# Reworking a Nanobody Interface on a Bacterial DUF3887 Domain Protein

The surface covered by this binder is a mixed one: the flank of a helical region, with both greasy and polar side chains, beside a strand rich in phenylalanine that runs into a polar, partly acidic loop. The target is a bacterial DUF3887 domain-containing protein, and the binder is a nanobody, a single antibody domain that makes contact mainly through three loops, CDR1, CDR2 and CDR3. Structures and binding effects alike were computed from modelled interfaces; nothing here was measured.

Target sequence: MRIKGMIVIGFLLMSASVCQAQDQPPRAMAENFFRMLQAGKVSQAYDQLFVGSSIPQVKPQEAEMVKRQTESGLSLYGKILGFELVREEKFGTSVVRLVYVLKSEKNPTVWELYFYKPKANWFLARFFFNDQFQLLEAKQ

Starting nanobody: QVQLVESGGGLVQPGGRLRLSCAASGFTFSRVMMQWYRQSPGTERELVAAIAFSSKLTDYGDSVKGRFTISRDNAKTTVYLEMNSLKPEDTATYYCSAWENFNQYWGRGTQVTVSS

Predicted structure:
């Protein structure tokens, strides 16, 4: 991020700010994704969710196709009214499973996201959704 | 192994009707959104109809809305496309597709020809 005022005011202050890595916790990443879906920004929502993820490198065609699947789902399920975190499961310090209900006019959908933190930053490692409620169950 | 097998295509007069079927196997059918696509020579493949993971919600391309009906039978792991009031513009190869998030599967297609 470039801040014009910080560049002018102090080179040392800018250097100190740059030394600290910025984490986005998995919940913040997931909820930004759902807000962007609610705003109809499907392609951009996925592009941001996939930042740092190997999914678009390993499966580039599938990464583009999930955008189209999601657009079809938005057409089928109606306007997105909101979302709720239903389950957060931590597996050690490096893996988090989040389960959300996406509330739409006609029917909910259930979204499962796994985030991985090999070093300083979290990224999406796995992703699934449908309108079946088995995903709400705890993983054991 | 995943298989999608379409049937029910053929030659039909304008104003006629056809029923396409797509038998699916090799995956958990309730975990997939089912879709029908079509492609005419020289055109891009286009979405014709979609049906939710459950059987309750459907959507259609504008050019077929009101004439075509998608349905699914999860017990038979089969999706259907009822096509009514067929027009020459509906002539295409029709493809069944199943989508399980990062995996999209295709059938071989079935030809529908609407001609006098």
């Amino acid at each position: 991020m470039r801040i014009k005022g910080m560049i002018v005011i102090g080179f040392l202050l800018m250097s100190a700010s740059v030394c600290q890595a910025q984490d986005q916790p998995p919940r913040a990443m997931a909820e930004n994704f759902f807000r962007m879906l609610q705003a109809g920004k499907v392609s951009q929502a996925y592009d941001q969710l996939f930042v740092g993820s190997s999914i678009p490198q390993v499966k580039p065609q599938e990464a583009e196709m999930v955008k189209r699947q999601t657009e079809s789902g938005l057409s089928l399920y109606g306007k997105i009214l909101g979302f709720e975190l239903v389950r957060e499961e931590k597996f050690g310090t490096s893996v988090v499973r989040l389960v959300y209900v996406l509330k739409s006019e006609k029917n909910p959908t259930v979204w499962e996201l796994y985030f991985y933190k090999p070093k300083a930053n979290w990224f999406l490692a796995r992703f699934f959704f449908n309108d079946q409620f088995q995903l709400l169950e705890a993983k054991q | 192994q995943v298989q999608l097998v379409e049937s029910g295509g053929g030659l039909v007069q304008p104003g006629g009707r056809l029923r396409l079927s797509c038998a699916a196997s090799g995956f958990t059918f309730s975990r997939v959104m089912m879709q029908w696509y079509r492609q005419s020579p020289g055109t891009e493949r286009e979405l014709v109809a979609a049906i939710a993971f459950s059987s309750k919600l459907t959507d259609y391309g504008d050019s077929v809305k009101g004439r075509f009906t998608i349905s699914r039978d999860n017990a038979k792991t089969t999706v259907y496309l009822e096509m009514n009031s067929l027009k020459p513009e509906d002539t295409a190869t029709y493809y069944c597709s199943a989508w399980e998030n990062f995996n999209q599967y295709w059938g071989r297609g079935t030809q529908v020809t609407v001609s006098s």

Residues are numbered sequentially along each chain, not by an antibody numbering scheme.

In the starting model, CDR3 of the nanobody lay across the helices and the strand. Its Phe102 sat among the target's Phe50, Ile55, Glu62, Val66 and Phe127, while Trp99 covered Met65 and Gln69. CDR2 reached the other end of the site, where Leu57 met Leu76, Tyr77, Lys106 and Asn107, and Phe53 lay against Phe129, Asn130 and Asp131. From CDR1, Arg31 rested against Phe128 and Gln35 was hydrogen-bonded to Ser72. Each mutant below carried one swap and was compared with the incumbent, the best design up to that point.

## p.Ser30Thr

Ser30, in CDR1, made only glancing contact with the target's Asn130 and Gln132. The predicted outcome of p.Ser30Thr was a gain in binding to the target, and the mutant became the incumbent. In the model, Thr30 formed a side-chain hydrogen bond to Gln132. Elsewhere, the binder's Met33 now touched Leu76 and its Trp99 touched Phe129. Threonine keeps serine's hydroxyl and adds a methyl group, so a better-filled contact beside Gln132 is a reasonable inference.

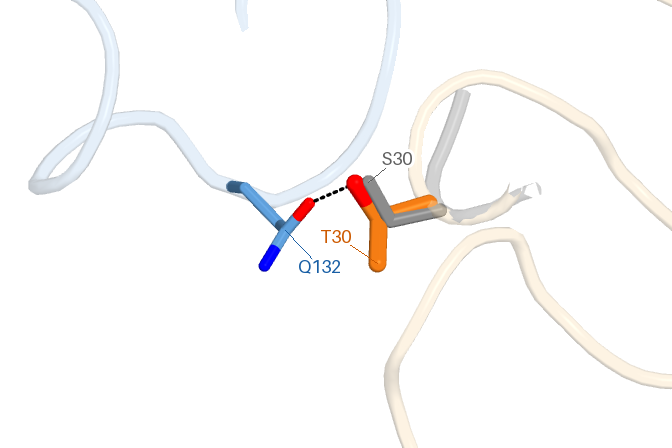
The p.Ser30Thr swap near target residue Gln132, with the old side chain in gray, the new one in orange and the target residue in blue. The close-ups each come from a single predicted structure, whose polar contacts are dashed; the description keeps to bonds found in a majority of the models.

## p.Leu57Asn

Leu57, in CDR2, rested against the target's Leu76, Tyr77 and Lys106. Predicted affinity class for p.Leu57Asn: compromised. The incumbent stayed in place. Asn57 kept only the contact with Leu76. Farther away, Thr30 lost its hydrogen bond to Gln132, Asp59 its contact with Leu76, and Trp99 its contact with Phe129. The likely reason is that a polar amide is a poor substitute for a greasy side chain against leucine and tyrosine.

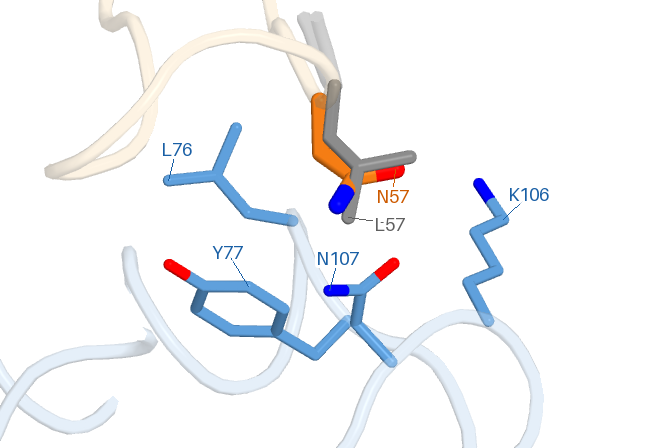
The p.Leu57Asn swap, shown with target residues Leu76, Tyr77, Lys106 and Asn107.

## p.Phe53His

Phe53, also in CDR2, lay over the target's Phe129, Asn130 and Asp131. In the model, p.Phe53His rendered the nanobody less sticky toward the target, and the incumbent was kept. The mutant's interface could not be modelled with confidence, so the contacts of His53 are unknown. Histidine is still aromatic but smaller and more polar, which may have weakened the hydrophobic contact with Phe129.

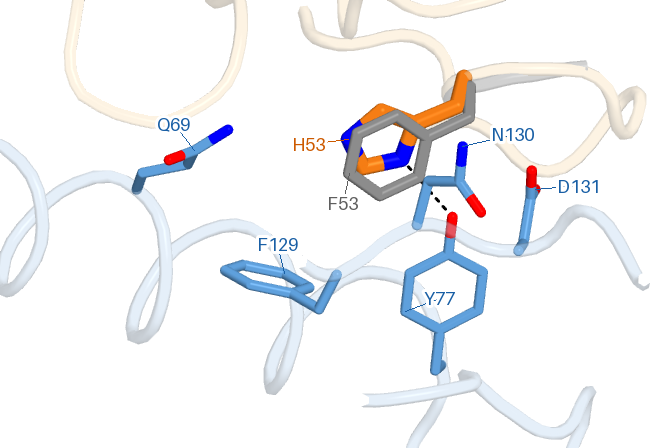
The p.Phe53His swap, shown with target residues Gln69, Tyr77, Phe129, Asn130 and Asp131.

## p.Ala52Ser

Ala52, a small CDR2 residue, sat against the target's Tyr77. The predicted outcome of p.Ala52Ser was a large loss of binding to the target, so the incumbent was unchanged. No reliable arrangement emerged for the mutant. Serine adds only a hydroxyl group, and nothing in the contacts explains so large an effect from so small a change.

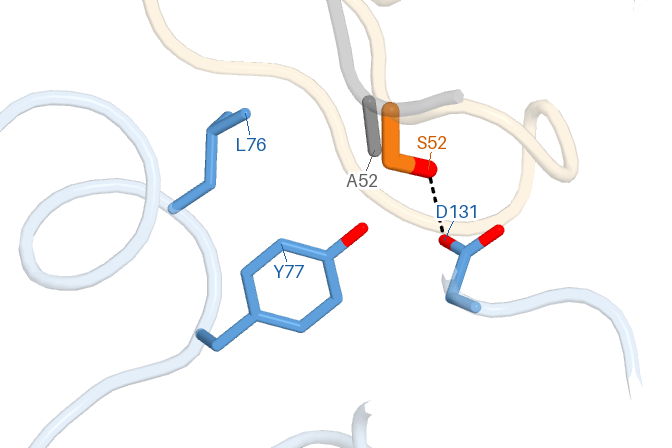
The p.Ala52Ser swap, shown with target residues Leu76, Tyr77 and Asp131.

## p.Leu57Val

This mutant returned to Leu57, which in the incumbent still touched the target's Leu76, Tyr77 and Lys106. Predicted affinity class for p.Leu57Val: compromised. The incumbent again held. The model gave no trustworthy placement for Val57. Valine is as greasy in character as leucine but shorter, so the swap may have left part of this contact unfilled.

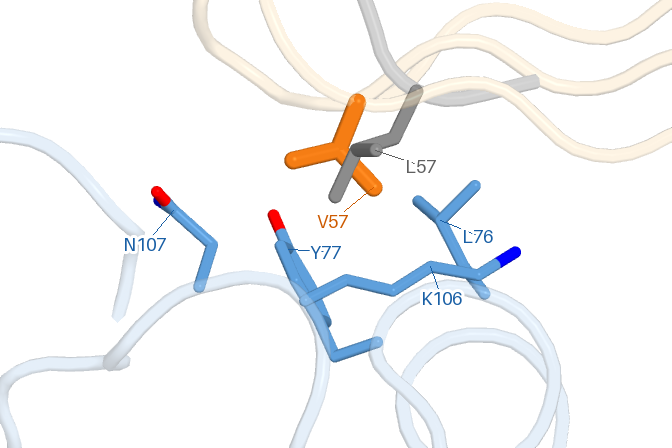
The p.Leu57Val swap, shown with target residues Leu76, Tyr77, Lys106 and Asn107.

## p.Ser54Val

Ser54, in CDR2, was hydrogen-bonded to the target's Asp131 through both its backbone and its side chain, and it also touched Gln132. In the model, p.Ser54Val rendered the nanobody much stickier toward the target, and the mutant became the incumbent. Val54 gave up the side-chain hydrogen bond but kept the backbone one, along with the contact to Gln132. Two further backbone hydrogen bonds appeared, from Thr30 to Asn130 and from Ser55 to Asp131. A plausible reading is that the backbone already satisfied Asp131, leaving the side chain free to be hydrophobic.

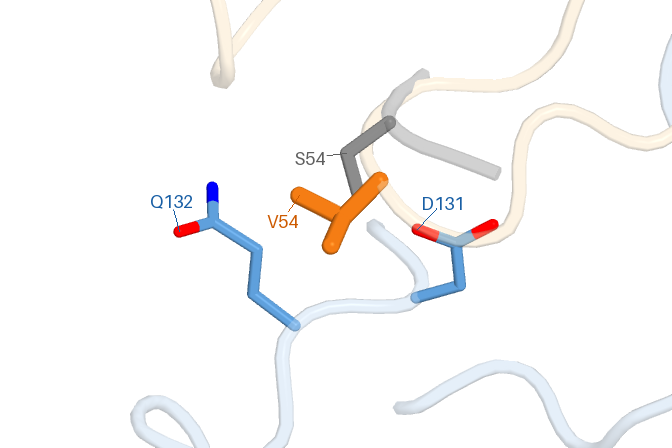
The p.Ser54Val swap, shown with target residues Asp131 and Gln132.

## p.Asn101Met

Asn101, in CDR3, lay against the target's Phe128. The predicted outcome of p.Asn101Met was a gain in binding to the target, and this mutant became the incumbent. Met101 reached Phe127, Phe128 and Phe129, although the binder's Asp59 lost its hydrogen bond to Ser75. Methionine is long, flexible and greasy, which probably suits a row of phenylalanines better than a polar amide does.

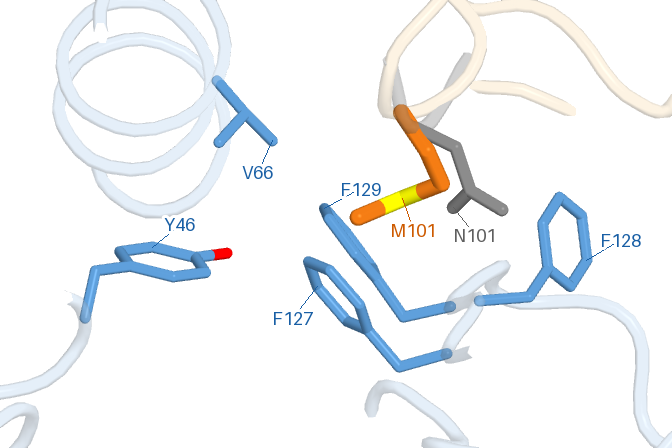
The p.Asn101Met swap, shown with target residues Tyr46, Val66, Phe127, Phe128 and Phe129.

## p.Ala52Ser, in the New Background

The same swap was now made in an incumbent that also carried Val54 and Met101. Here Ala52 only grazed the target's Leu76, Tyr77 and Asp131. Predicted affinity class for p.Ala52Ser: unaltered, to within a negligible difference. The incumbent was retained. This time Ser52 could be placed, against Tyr77. The large loss predicted earlier therefore did not carry over to this background, and the contacts do not show whether Val54, Met101 or both made the difference.

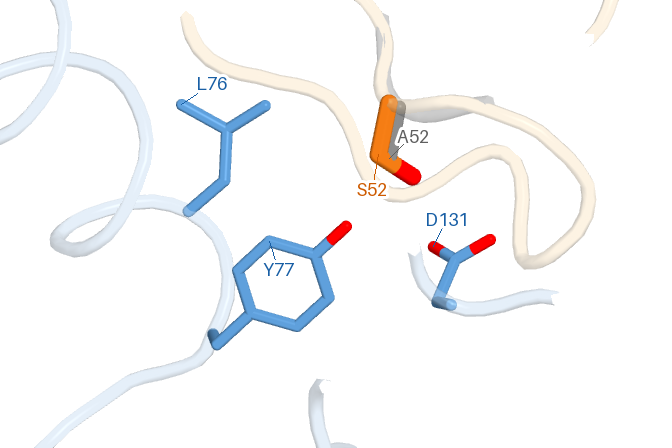
The p.Ala52Ser swap in the later background, shown with target residues Leu76, Tyr77 and Asp131.

## p.Thr30Asp

Thr30 was by now well engaged: its backbone was hydrogen-bonded to the target's Asn130 and Gln132, and its side chain also bonded to Gln132. In the model, p.Thr30Asp rendered the nanobody far less sticky toward the target, and the incumbent stood. The position of Asp30 could not be settled. Asp30 brings a negative charge close to a stretch of the target that includes Asp131, so repulsion between like charges is a likely contributor.

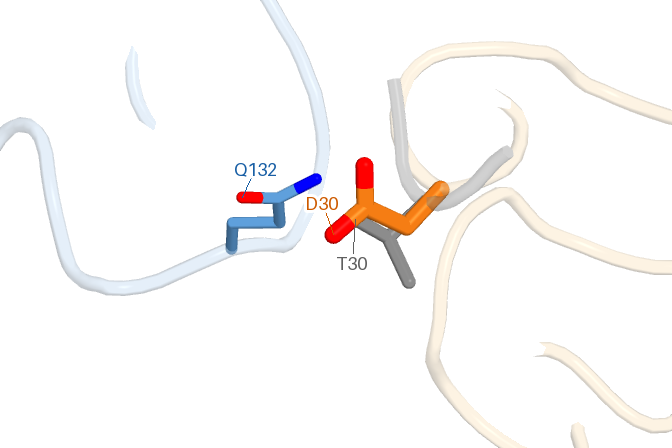
The p.Thr30Asp swap, shown with target residue Gln132.

## p.Phe102Gln

Phe102, in CDR3, was surrounded by the target's Phe50, Ile55, Glu62, Ala63, Val66 and Phe127. The predicted outcome of p.Phe102Gln was a large loss of binding to the target, and the incumbent was kept. The mutant yielded no dependable interface. Glutamine would have to place a polar amide in a mostly hydrophobic pocket, which probably carries a heavy cost.

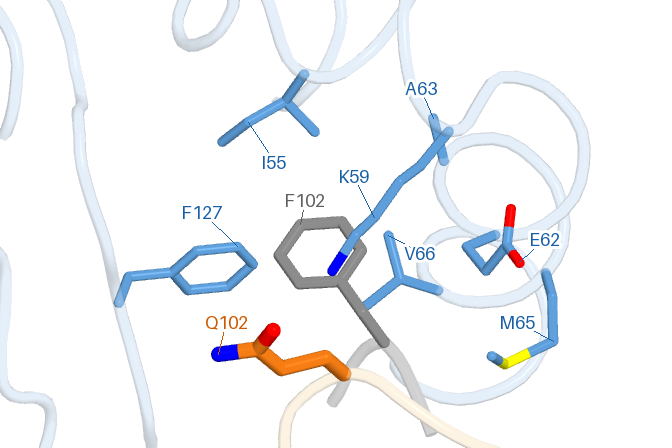
The p.Phe102Gln swap laid onto the earlier design's pose, shown with target residues Ile55, Lys59, Glu62, Ala63, Met65, Val66 and Phe127.

## p.Ser55Asp

Ser55, in CDR2, was hydrogen-bonded to the target's Asp131 through both its backbone and its side chain. Predicted affinity class for p.Ser55Asp: severely compromised. The incumbent remained. The model could not place the mutant's interface reliably. The likeliest explanation is simple: the swap sets one negative charge against another.

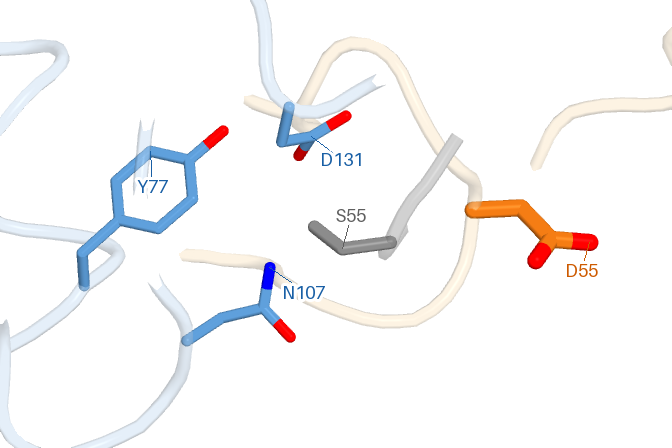
The p.Ser55Asp swap laid onto the earlier design's pose, shown with target residues Tyr77, Asn107 and Asp131.

## p.Phe102Leu

Here Phe102, in the same pocket as before, was exchanged for a smaller hydrophobic residue. In the model, p.Phe102Leu rendered the nanobody stickier toward the target, and the mutant became the incumbent. Leu102 touched Ile55, Glu62, Val66 and Phe127, but no longer Phe50 or Ala63. The contact list shrank, so it does not account for the gain. Leucine may simply fit the pocket more comfortably while keeping the greasy character that glutamine lacked.

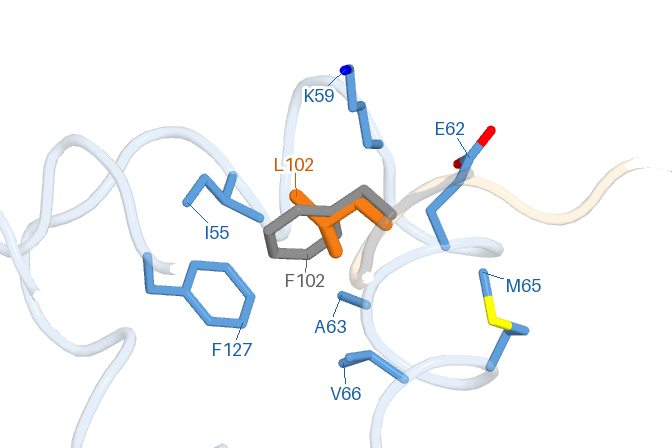
The p.Phe102Leu swap, shown with target residues Ile55, Lys59, Glu62, Ala63, Met65, Val66 and Phe127.

## p.Leu57Trp

Leu57 still covered the target's Leu76, Tyr77 and Lys106. The predicted outcome of p.Leu57Trp was a loss of binding to the target, and the incumbent was unchanged. Trp57 kept all three contacts and added Asn107, and the binder's Ala52 settled against Tyr77, but Val54 lost its contact with Asp131. More contact did not mean better predicted binding. The bulk of tryptophan may have disturbed the neighboring loop, though the contacts alone cannot establish that.

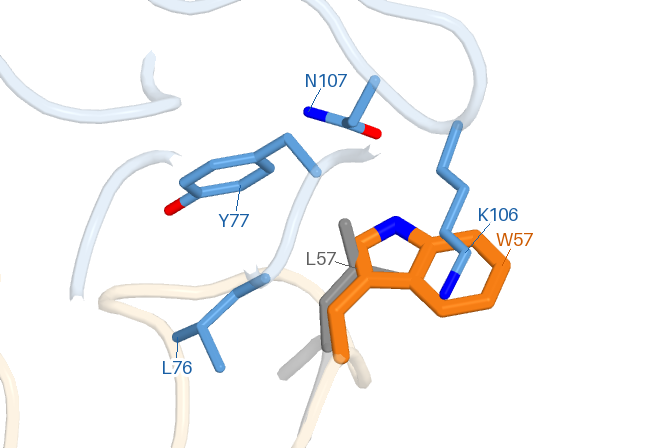
The p.Leu57Trp swap, shown with target residues Leu76, Tyr77, Lys106 and Asn107.

## p.Met101Glu

Met101 spanned the target's Phe127, Phe128 and Phe129. Predicted affinity class for p.Met101Glu: compromised. The incumbent held its place. Glu101 still touched Phe127 and Phe128 but lost Phe129. A charged side chain gains little from aromatic neighbors and pays to shed its water, which probably explains the result.

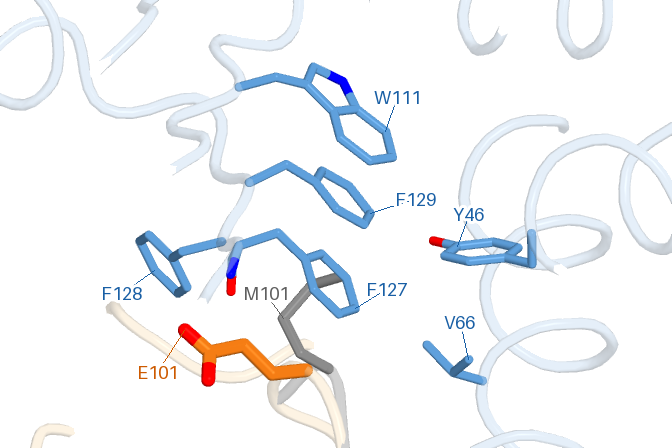
The p.Met101Glu swap, shown with target residues Tyr46, Val66, Trp111, Phe127, Phe128 and Phe129.

## p.Leu57Gly

Leu57 again began in contact with the target's Leu76, Tyr77 and Lys106. In the model, p.Leu57Gly rendered the nanobody far less sticky toward the target, and the incumbent was retained. Where Gly57 would sit could not be determined. Glycine has no side chain to offer these residues, so the loss of the hydrophobic contact is the natural inference.

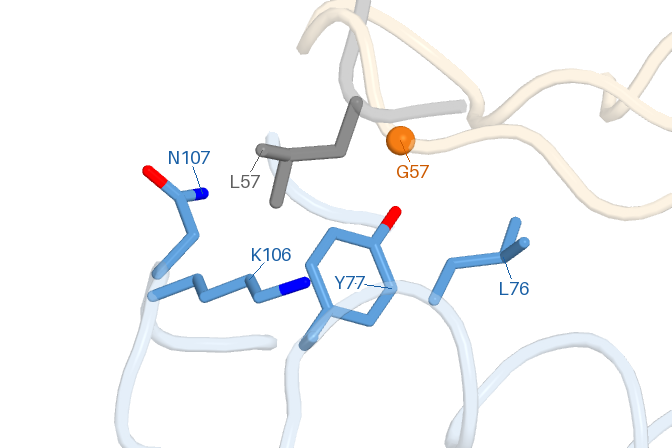
The p.Leu57Gly swap, shown with target residues Leu76, Tyr77, Lys106 and Asn107.

## The Resulting Design

The best design carried four swaps: p.Ser30Thr, p.Ser54Val, p.Asn101Met and p.Phe102Leu. Its predicted binding was far better than that of the starting nanobody, and its interface was modelled with confidence.

Best design: QVQLVESGGGLVQPGGRLRLSCAASGFTFTRVMMQWYRQSPGTERELVAAIAFVSKLTDYGDSVKGRFTISRDNAKTTVYLEMNSLKPEDTATYYCSAWEMLNQYWGRGTQVTVSS

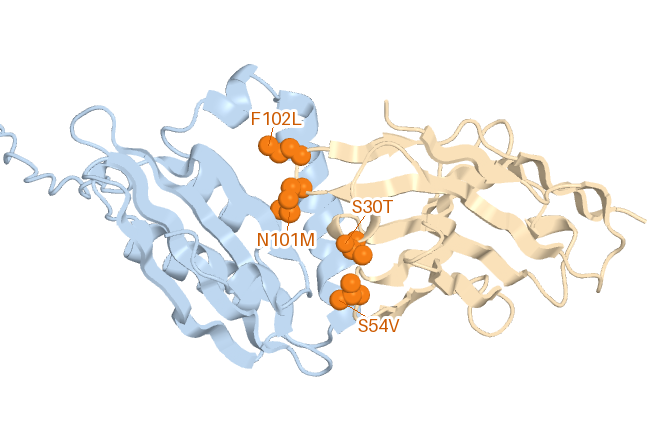
The whole modelled complex, with the target in pale blue, the nanobody in pale orange and the side chains that differ from the start shown as orange spheres.

## What This Target Wants from a Binder

The predictions favor a binder that matches each part of the surface with its own chemistry. In the pocket formed by the target's Ile55, Glu62, Val66 and Phe127, position 102 should be hydrophobic: leucine was preferred to phenylalanine, and glutamine was strongly disfavored. Beside it, along Phe127 to Phe129, position 101 favored methionine over both asparagine and glutamate.

At the patch of Leu76, Tyr77 and Lys106, position 57 favored leucine over everything tried. Asparagine was too polar, valine and glycine offered less side chain, and tryptophan fared worse despite its extra contact. Size and greasiness both seem to matter here.

Around Asn130, Asp131 and Gln132, the predictions favor hydrogen bonds without added negative charge. Threonine suited position 30 better than serine, and serine suited position 55; aspartate was strongly disfavored at both. At position 54, where the backbone bonds to Asp131, valine was much preferred to serine. Nearby, phenylalanine was favored over histidine at position 53. Position 52 is less certain, because serine was predicted to be harmful in one background and neutral in another.

Other modelled contacts, such as those of the binder's Trp99 with Met65 and Gln69, were never varied, so their importance remains untested. The main things the predictions advise against are acidic side chains near Asp131 and polar ones in the hydrophobic pocket. They also caution against counting contacts, since a mutant that touched more of the target was not always predicted to bind it better.